# Fitting a nanobody to a Chloroflexota host attachment protein

The starting design is a 116-residue nanobody that sits against a strand of its target, a host attachment protein from Chloroflexota, and reaches the helices and loops nearby. Every structure and binding effect described here is predicted by computer, not measured.

Target sequence: MTNNIGLWIDRKKAILVIQGKQGEEIQKIESGVERRIADRGTSHARSRYSAEHQQGDDQLDKKFTEQLNKFYDKVIAQLRRTEAVLIFGPGEAKSELEKRIAHGKVKVQIVGVETADKMTERQIATKVRNHFNKSIH

Starting nanobody: QVQLQESGGGLVQAGGSLRLSCAASGNLSRFNSVGWYRQAPGKEREFVAGIFRDYINYADSVKGRFTISRDNAKNTVYLQMNSLKPEDTAVYYCAAYSSSEGALYWGQGTQVTVSS

Backbone model:
């Protein structure tokens, strides 16, 4: 294992900064997952619609979860040759990814899971570089 | 600055056991991530076992035979190695990550040699 990876993640995308012997590389993985906001506008219909709405939400939640897990698996696949991974991001995706790594087949050392606001790719790369620049052999 | 120092290596016959210790010069409790890696002659360094928070991971080659633990009061990380095989022969390195310093610290290594 010759790489360290820092990644910023939310439920829509992951930005991986890969630091290896051949330098720094940035990869972007998109989830392709969209949960539509349109249901927020149907609050007045809820009382008559609750049973059908609840069943529809269950089906959407299962489909959403399945797509999200596929996205996390794409991210995890990039960690196969990694000595250490730093995970950060603004929402629940970082914790969801952490748990999926812990119960999965890929054996990688997680060094941290940190809350971070939205960041540009440059900010993400700088954070990752600063975190791993002090590695001492 | 933190220094990590491994001890407990040595020569052991196949099927035997060794317990490696990794003493930290600073407060180990500030590290959420600690682990063991090994490097056999002519091979790349590989992950052996690690702790992150309450998660413990093992390489497939050692799962069921090795146990990692930490004792924050003694500032020490342990690797209990049972049922040792000749292919476990390597220099074993302790590693710890400090997010506040943004650094992955490595020990100097301890030799483990397993003879048949």
């Amino acid at each position: 294992m010759t790489n360290n990876i820092g990644l910023w993640i939310d439920r829509k995308k992951a930005i991986l900064v890969i630091q290896g012997k051949q330098g720094e590389e940035i990869q972007k993985i998109e989830s392709g997952v969209e949960r539509r906001i349109a249901d927020r506008g149907t609050s007045h219909a809820r009382s008559r619609y609750s049973a059908e709405h609840q069943q529809g939400d269950d089906q959407l939640d299962k489909k959403f979860t399945e797509q999200l897990n596929k996205f996390y698996d794409k991210v995890i696949a990039q960690l196969r040759r990694t000595e250490a991974v730093l995970i950060f991001g603004p929402g629940e995706a970082k914790s969801e990814l952490e748990k999926r790594i812990a119960h999965g087949k890929v054996k990688v050392q997680i060094v941290g899971v940190e809350t971070a606001d939205k960041m540009t790719e440059r900010q993400i790369a700088t954070k990752v570089r600063n975190h791993f620049n002090k590695s001492i052999h | 600055q933190v220094q990590l120092q491994e001890s407990g290596g040595g020569l052991v016959q196949a099927g035997g056991s060794l317990r490696l210790s990794c003493a930290a010069s600073g407060n180990l409790s500030r590290f959420n991530s600690v682990g063991w890696y090994r490097q056999a002659p002519g091979k790349e360094r590989e992950f052996v076992a690690g702790i992150f928070r309450d998660y413990i991971n093992y390489a497939d080659s050692v799962k069921g035979r090795f146990t990692i633990s930490r004792d924050n009061a003694k500032n020490t990380v342990y690797l209990q190695m049972n049922s040792l095989k000749p292919e476990d022969t390597a220099v074993y390195y302790c590693a710890a990550y400090s997010s506040s310093e943004g650094a992955l610290y490595w020990g100097q290594g301890t030799q483990v040699t397993v003879s048949s």

Residues are numbered sequentially along each chain, not by an antibody scheme.

The central strand runs from target Q109 to E114. In the nanobody's first binding loop, CDR1, S33 hydrogen-bonds to this strand, while F52 of CDR2 lies along it. Also in CDR2, R53 and Y55 meet the helix carrying target E98. From CDR3, Y97 spans target V111 and H131. The framework joins in too, with Y37 and R45 engaging target E83.

Each round makes one replacement in the parent sequence, the best design so far, and is judged against it.

## Round 1: F52V

F52 in CDR2 rests against target E98 and the strand from I110 to V113. With valine in its place, the design ranks far worse and is dropped. No reliable binding pose emerges, probably because a short, branched side chain cannot cover the surface that the ring does.

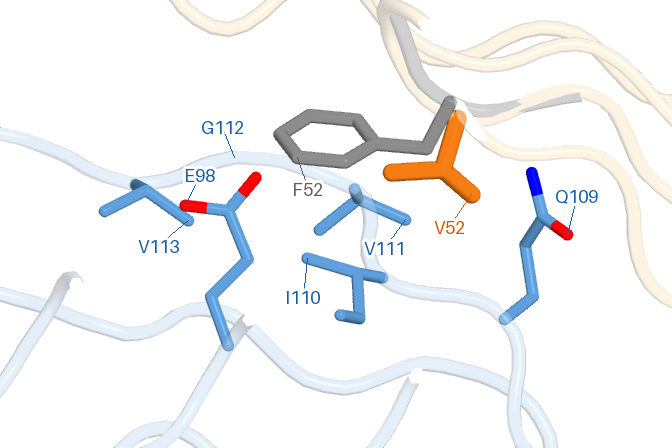
F52V laid onto the parent's pose near target E98 and Q109 to V113, with the old side chain gray, the new one orange and target residues blue. Here and below, any dashes link polar atoms that lie close in one sampled model; only those that persist from model to model count as bonds in the text.

## Round 2: Y58H

Histidine replaces CDR2's Y58, which only grazes target K107. The ranking is essentially unchanged, and the parent sequence stays. Histidine is just as loosely engaged with that lysine, suggesting a position on the fringe of the interface.

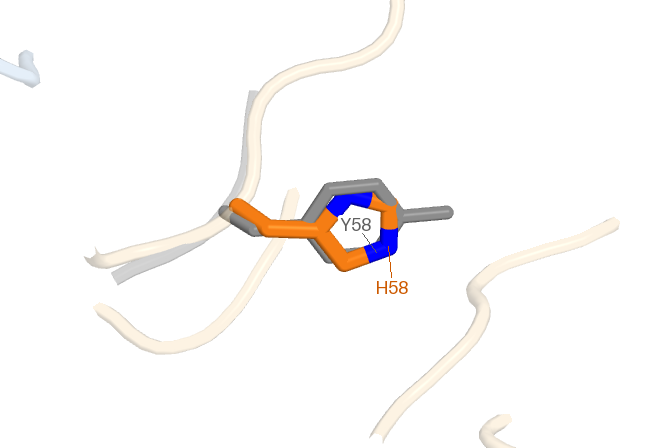
Y58H, with no target residue close enough to draw.

## Round 3: S33E

S33 in CDR1 hydrogen-bonds to target Q109 and the backbone of I110, and touches V111. Glutamate here ranks far worse, so serine stays. The variant cannot be placed on the target with confidence. A longer, charged side chain seems unlikely to reproduce serine's close-range bonds to the strand.

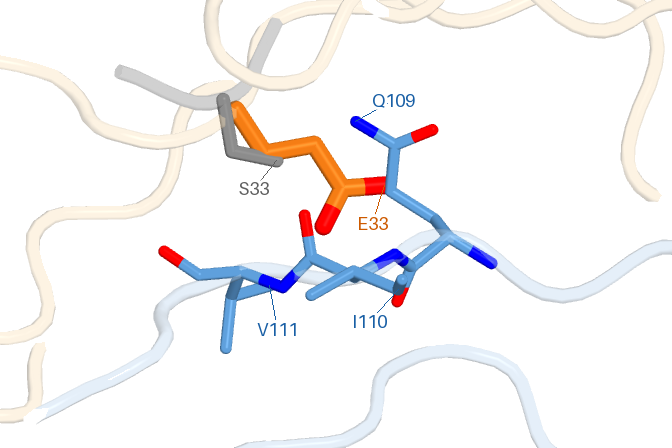
S33E laid onto the parent's pose, beside target Q109, I110 and V111.

## Round 4: G102E

The nanobody's G102, in CDR3, lightly brushes target N130, H131 and K134. Changing it to glutamate ranks better, and G102E enters the parent sequence.

The new side chain leans against target H131, and elsewhere nanobody N57 gains a hydrogen bond to the backbone of target V108. Glycine has no side chain, so glutamate may help by adding contact surface and restraining the loop. The gain comes despite a nearby negative charge on target E114.

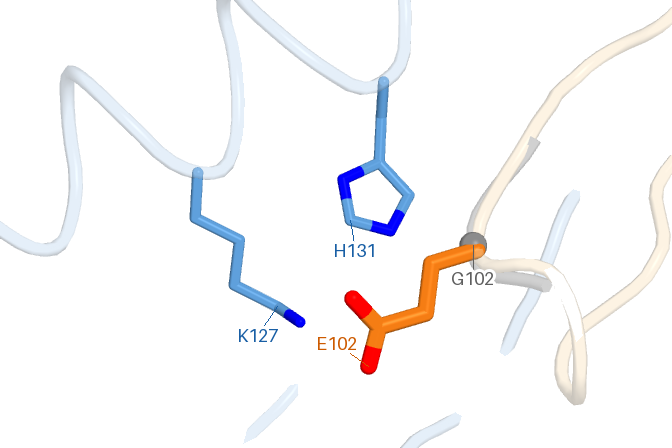
G102E beside target K127 and H131, with the old binder laid onto the new pose.

## Round 5: F52W

Tryptophan takes the place of nanobody F52, the ring covering target E98 and I110 to V113. This ranks worse and is not kept.

W52 adds a hydrogen bond to target E98 but loses touch with V111, and the bond from nanobody N57 to target V108 disappears. Together with the valine result, this suggests that the site suits phenylalanine's particular size and shape.

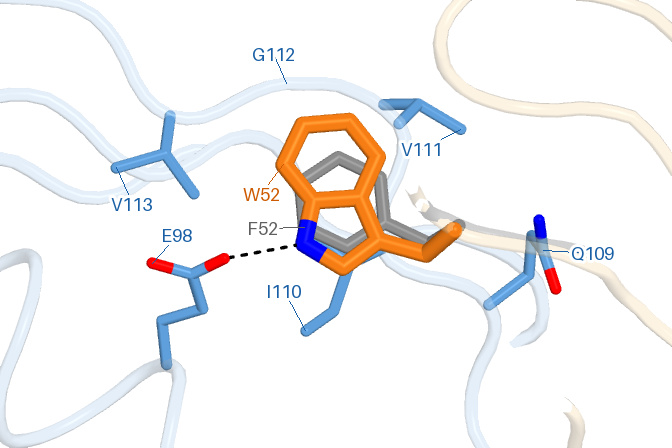
F52W with target E98 and Q109 to V113.

## Round 6: G50S

G50 in CDR2, which makes only glancing contact with target Q109, becomes serine. The design ranks better, so the parent sequence now carries both G50S and G102E.

S50 sits against target Q109, and the bonding around that glutamine shifts. Nanobody Y37 and the backbone of A95 now hydrogen-bond to it, in place of the backbones of V34 and I51. Nanobody F47 picks up contact with target K107, while N57 loses its bond to target V108. Serine may fill a small gap and settle the glutamine into a more favorable arrangement.

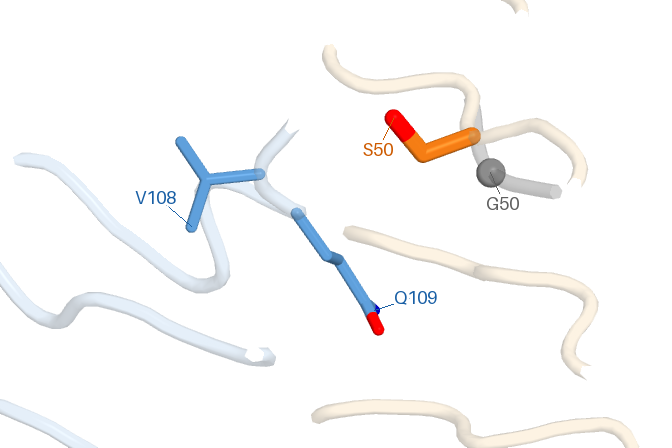
G50S next to target V108 and Q109.

## Round 7: Y97F

In the current parent, CDR3's Y97 lies against target V111 and H131 and hydrogen-bonds to E114 and H131. Phenylalanine removes just its hydroxyl. The variant ranks worse, and tyrosine stays.

The ring keeps its contacts, but its hydrogen bonds vanish, as does one from the backbone of nanobody E101 to target K134. Nanobody Y105 and W106 regain contact with target I136, while K63 comes near the like-charged target K107. The missing polar bonds are the likeliest cost.

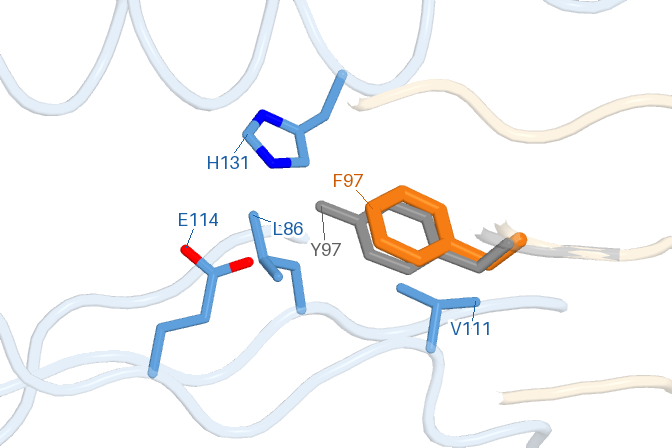
Y97F among target L86, V111, E114 and H131.

## Round 8: R53L

R53 in CDR2 forms a salt bridge with target E98. Swapping it for leucine ranks far worse, leaving the parent sequence as it is. No convincing complex is predicted. Leucine cannot pair with a carboxylate, so the charge pair probably helps anchor this loop.

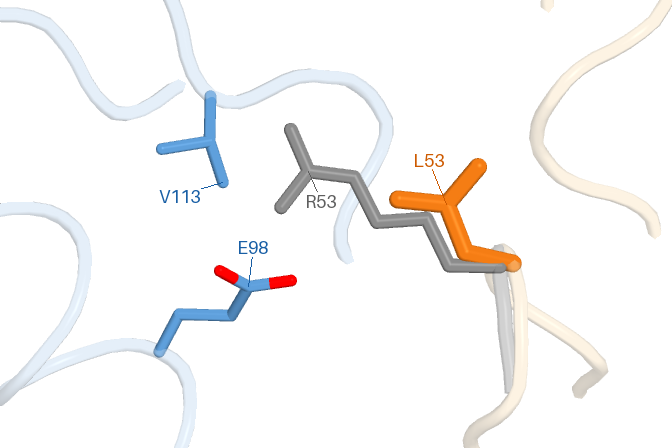
R53L with target E98 and V113.

## Round 9: N57I

Isoleucine replaces N57 of CDR2, which rests against target K107. The two designs rank about level, and asparagine is retained. I57 touches the same lysine, which suggests that this contact needs no amide.

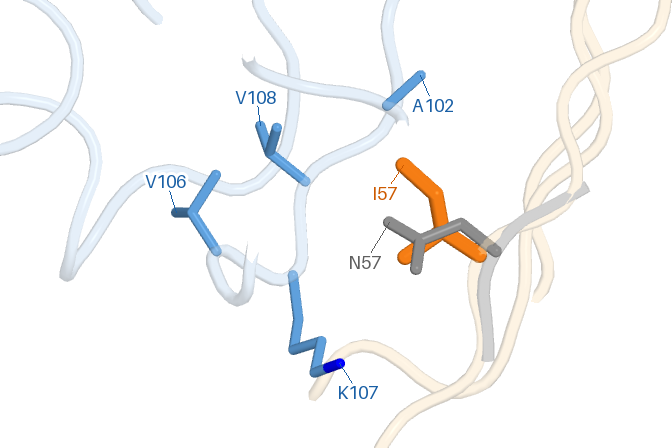
N57I near target A102, V106, K107 and V108.

## Round 10: S33A

Alanine strips the hydroxyl from nanobody S33, which bonds to target Q109 and the I110 backbone beside V111. The result ranks far worse and is discarded, with no dependable pose to inspect. Since both alanine and glutamate fare badly, small size alone is not enough: the position appears to need a hydroxyl at serine's short reach.

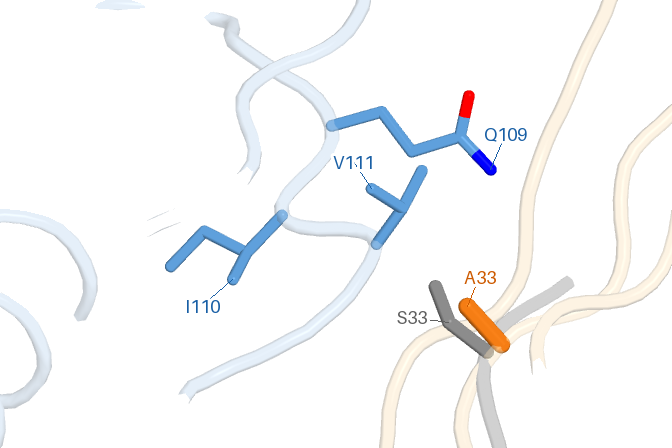
S33A beside target Q109, I110 and V111.

## Round 11: G35N

G35 in CDR1 just skims target Q109. Asparagine at this position ranks far worse, so glycine remains. The prediction settles on no clear binding mode. Crowding is a plausible cause, because several nanobody residues already surround that glutamine.

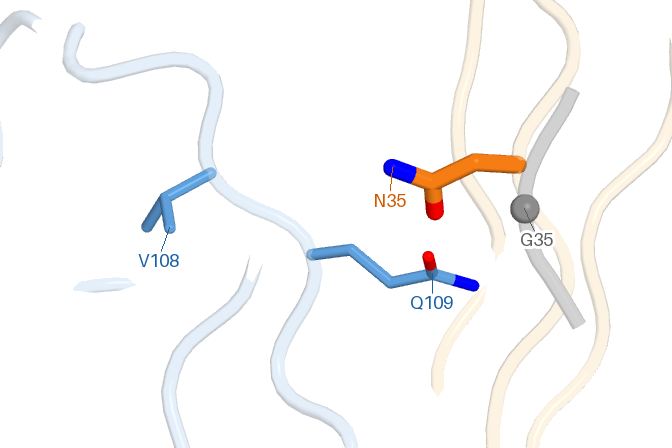
G35N with target V108 and Q109.

## Round 12: Y97W

Nanobody Y97, in contact with target V111 and bonded to E114 and H131, now becomes tryptophan. The design ranks far worse and is set aside.

W97 touches target V111, H131 and F132 but makes no hydrogen bond. Its CDR3 neighbors suffer too: E101 loses its backbone bond to target K134, and L104 loses both its backbone bond to target H131 and its contact with F132. The larger ring seems to disturb the loop as well as giving up tyrosine's polar bonds.

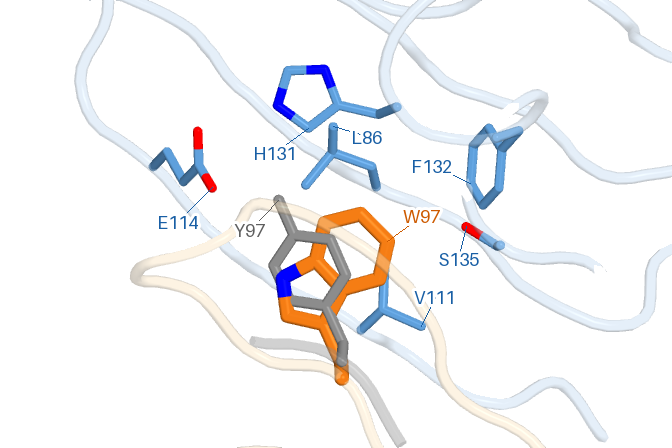
Y97W among target L86, V111, E114, H131, F132 and S135.

## Round 13: Y97T

Threonine replaces the same tyrosine, removing the ring that spans target V111 and H131. This ranks about the same, and the parent sequence keeps Y97.

T97 touches target V111 and hydrogen-bonds to its backbone. Nanobody W106 gains contact with target H137, while nanobody E101 and E102 lose their links to target K134 and H131, respectively. Across the variants at this position, a hydroxyl that finds a partner appears to matter more than an aromatic ring.

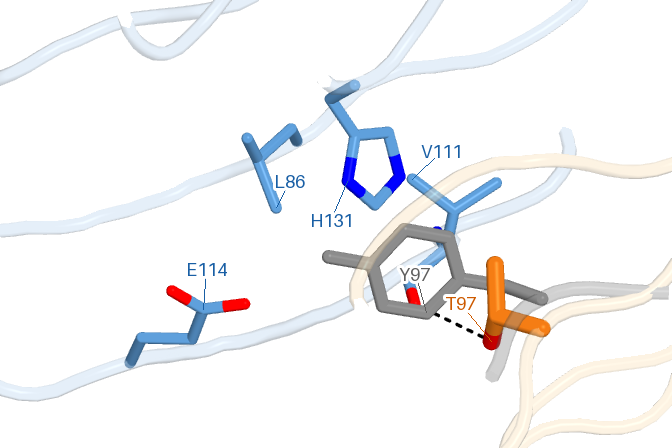
Y97T with target L86, V111, E114 and H131.

## Round 14: Y55G

Y55 in CDR2 lies across the target helix at E98 and A102. Cut back to glycine, the design ranks far worse and is not carried forward. Its placement on the target becomes uncertain, probably because glycine removes the helix contact and loosens the loop.

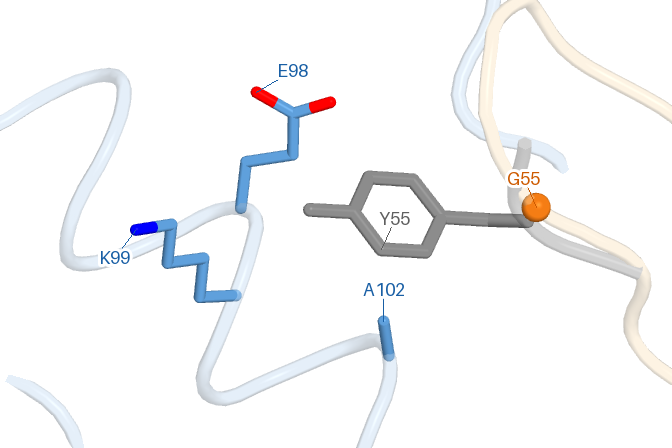
Y55G laid onto the parent's pose, near target E98, K99 and A102.

## Round 15: G35I

Isoleucine replaces nanobody G35, with its faint contact to target Q109. The variant ranks far worse, and glycine stays. No trustworthy pose is found. With polar and nonpolar replacements faring alike, lack of room is the simplest explanation, although the backbone may also need glycine's flexibility.

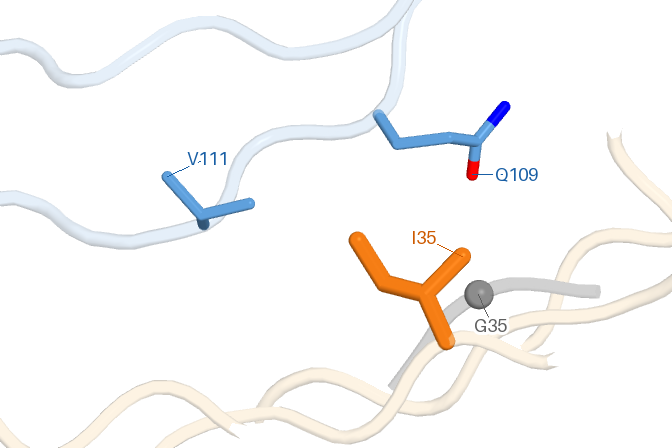
G35I beside target Q109 and V111.

## Round 16: Y58W

Nanobody Y58, at the edge of contact with target K107, becomes tryptophan. The ranking hardly moves, and the parent sequence stands. W58 still only brushes the lysine, and nanobody Y105 gains contact with target I136 to no clear benefit. As with histidine, the position seems too peripheral to matter much.

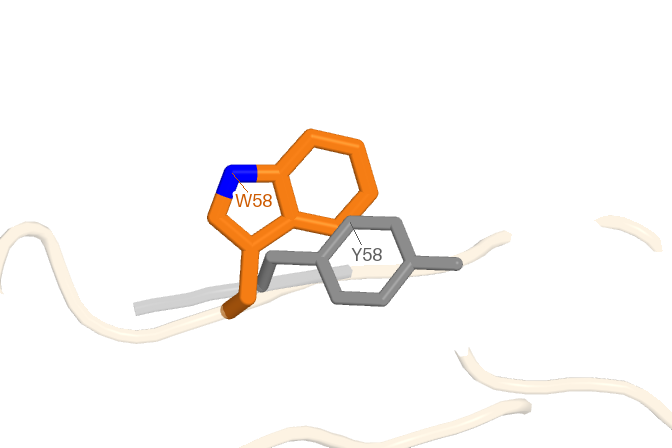
Y58W, with no target residue near enough to show.

## What the target wants

The best design carries G50S and G102E. It ranks far better than the starting nanobody, and its interface is predicted with moderate confidence.

Final nanobody: QVQLQESGGGLVQAGGSLRLSCAASGNLSRFNSVGWYRQAPGKEREFVASIFRDYINYADSVKGRFTISRDNAKNTVYLQMNSLKPEDTAVYYCAAYSSSEEALYWGQGTQVTVSS

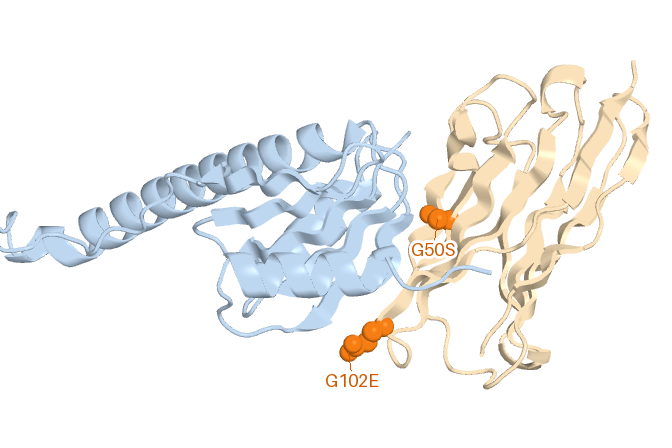
The final complex, with the target pale blue, the nanobody pale orange and the changed side chains, S50 and E102, as orange spheres.

The predictions favor a close fit to the target strand from Q109 to V113. On the nanobody, that means serine at 33 for short hydrogen bonds, glycine at 35, a small serine at 50 against target Q109, and phenylalanine at 52 to cover the strand. At the helix carrying target E98, they favor the positive charge of nanobody R53 and the broad ring of Y55. Framework Y37 and R45 engage target E83, though neither is varied here.

In CDR3, the predictions prefer a hydrogen-bonding tyrosine or threonine at 97, and glutamate over glycine at 102, against target H131. Nanobody positions 57 and 58 tolerate the replacements tried but gain nothing from them. For predicted binding, the changes to avoid are removing the hydroxyl at 33 or 97, losing the charge at 53, cutting away the rings at 52 or 55, and adding bulk at 35, 52 or 97.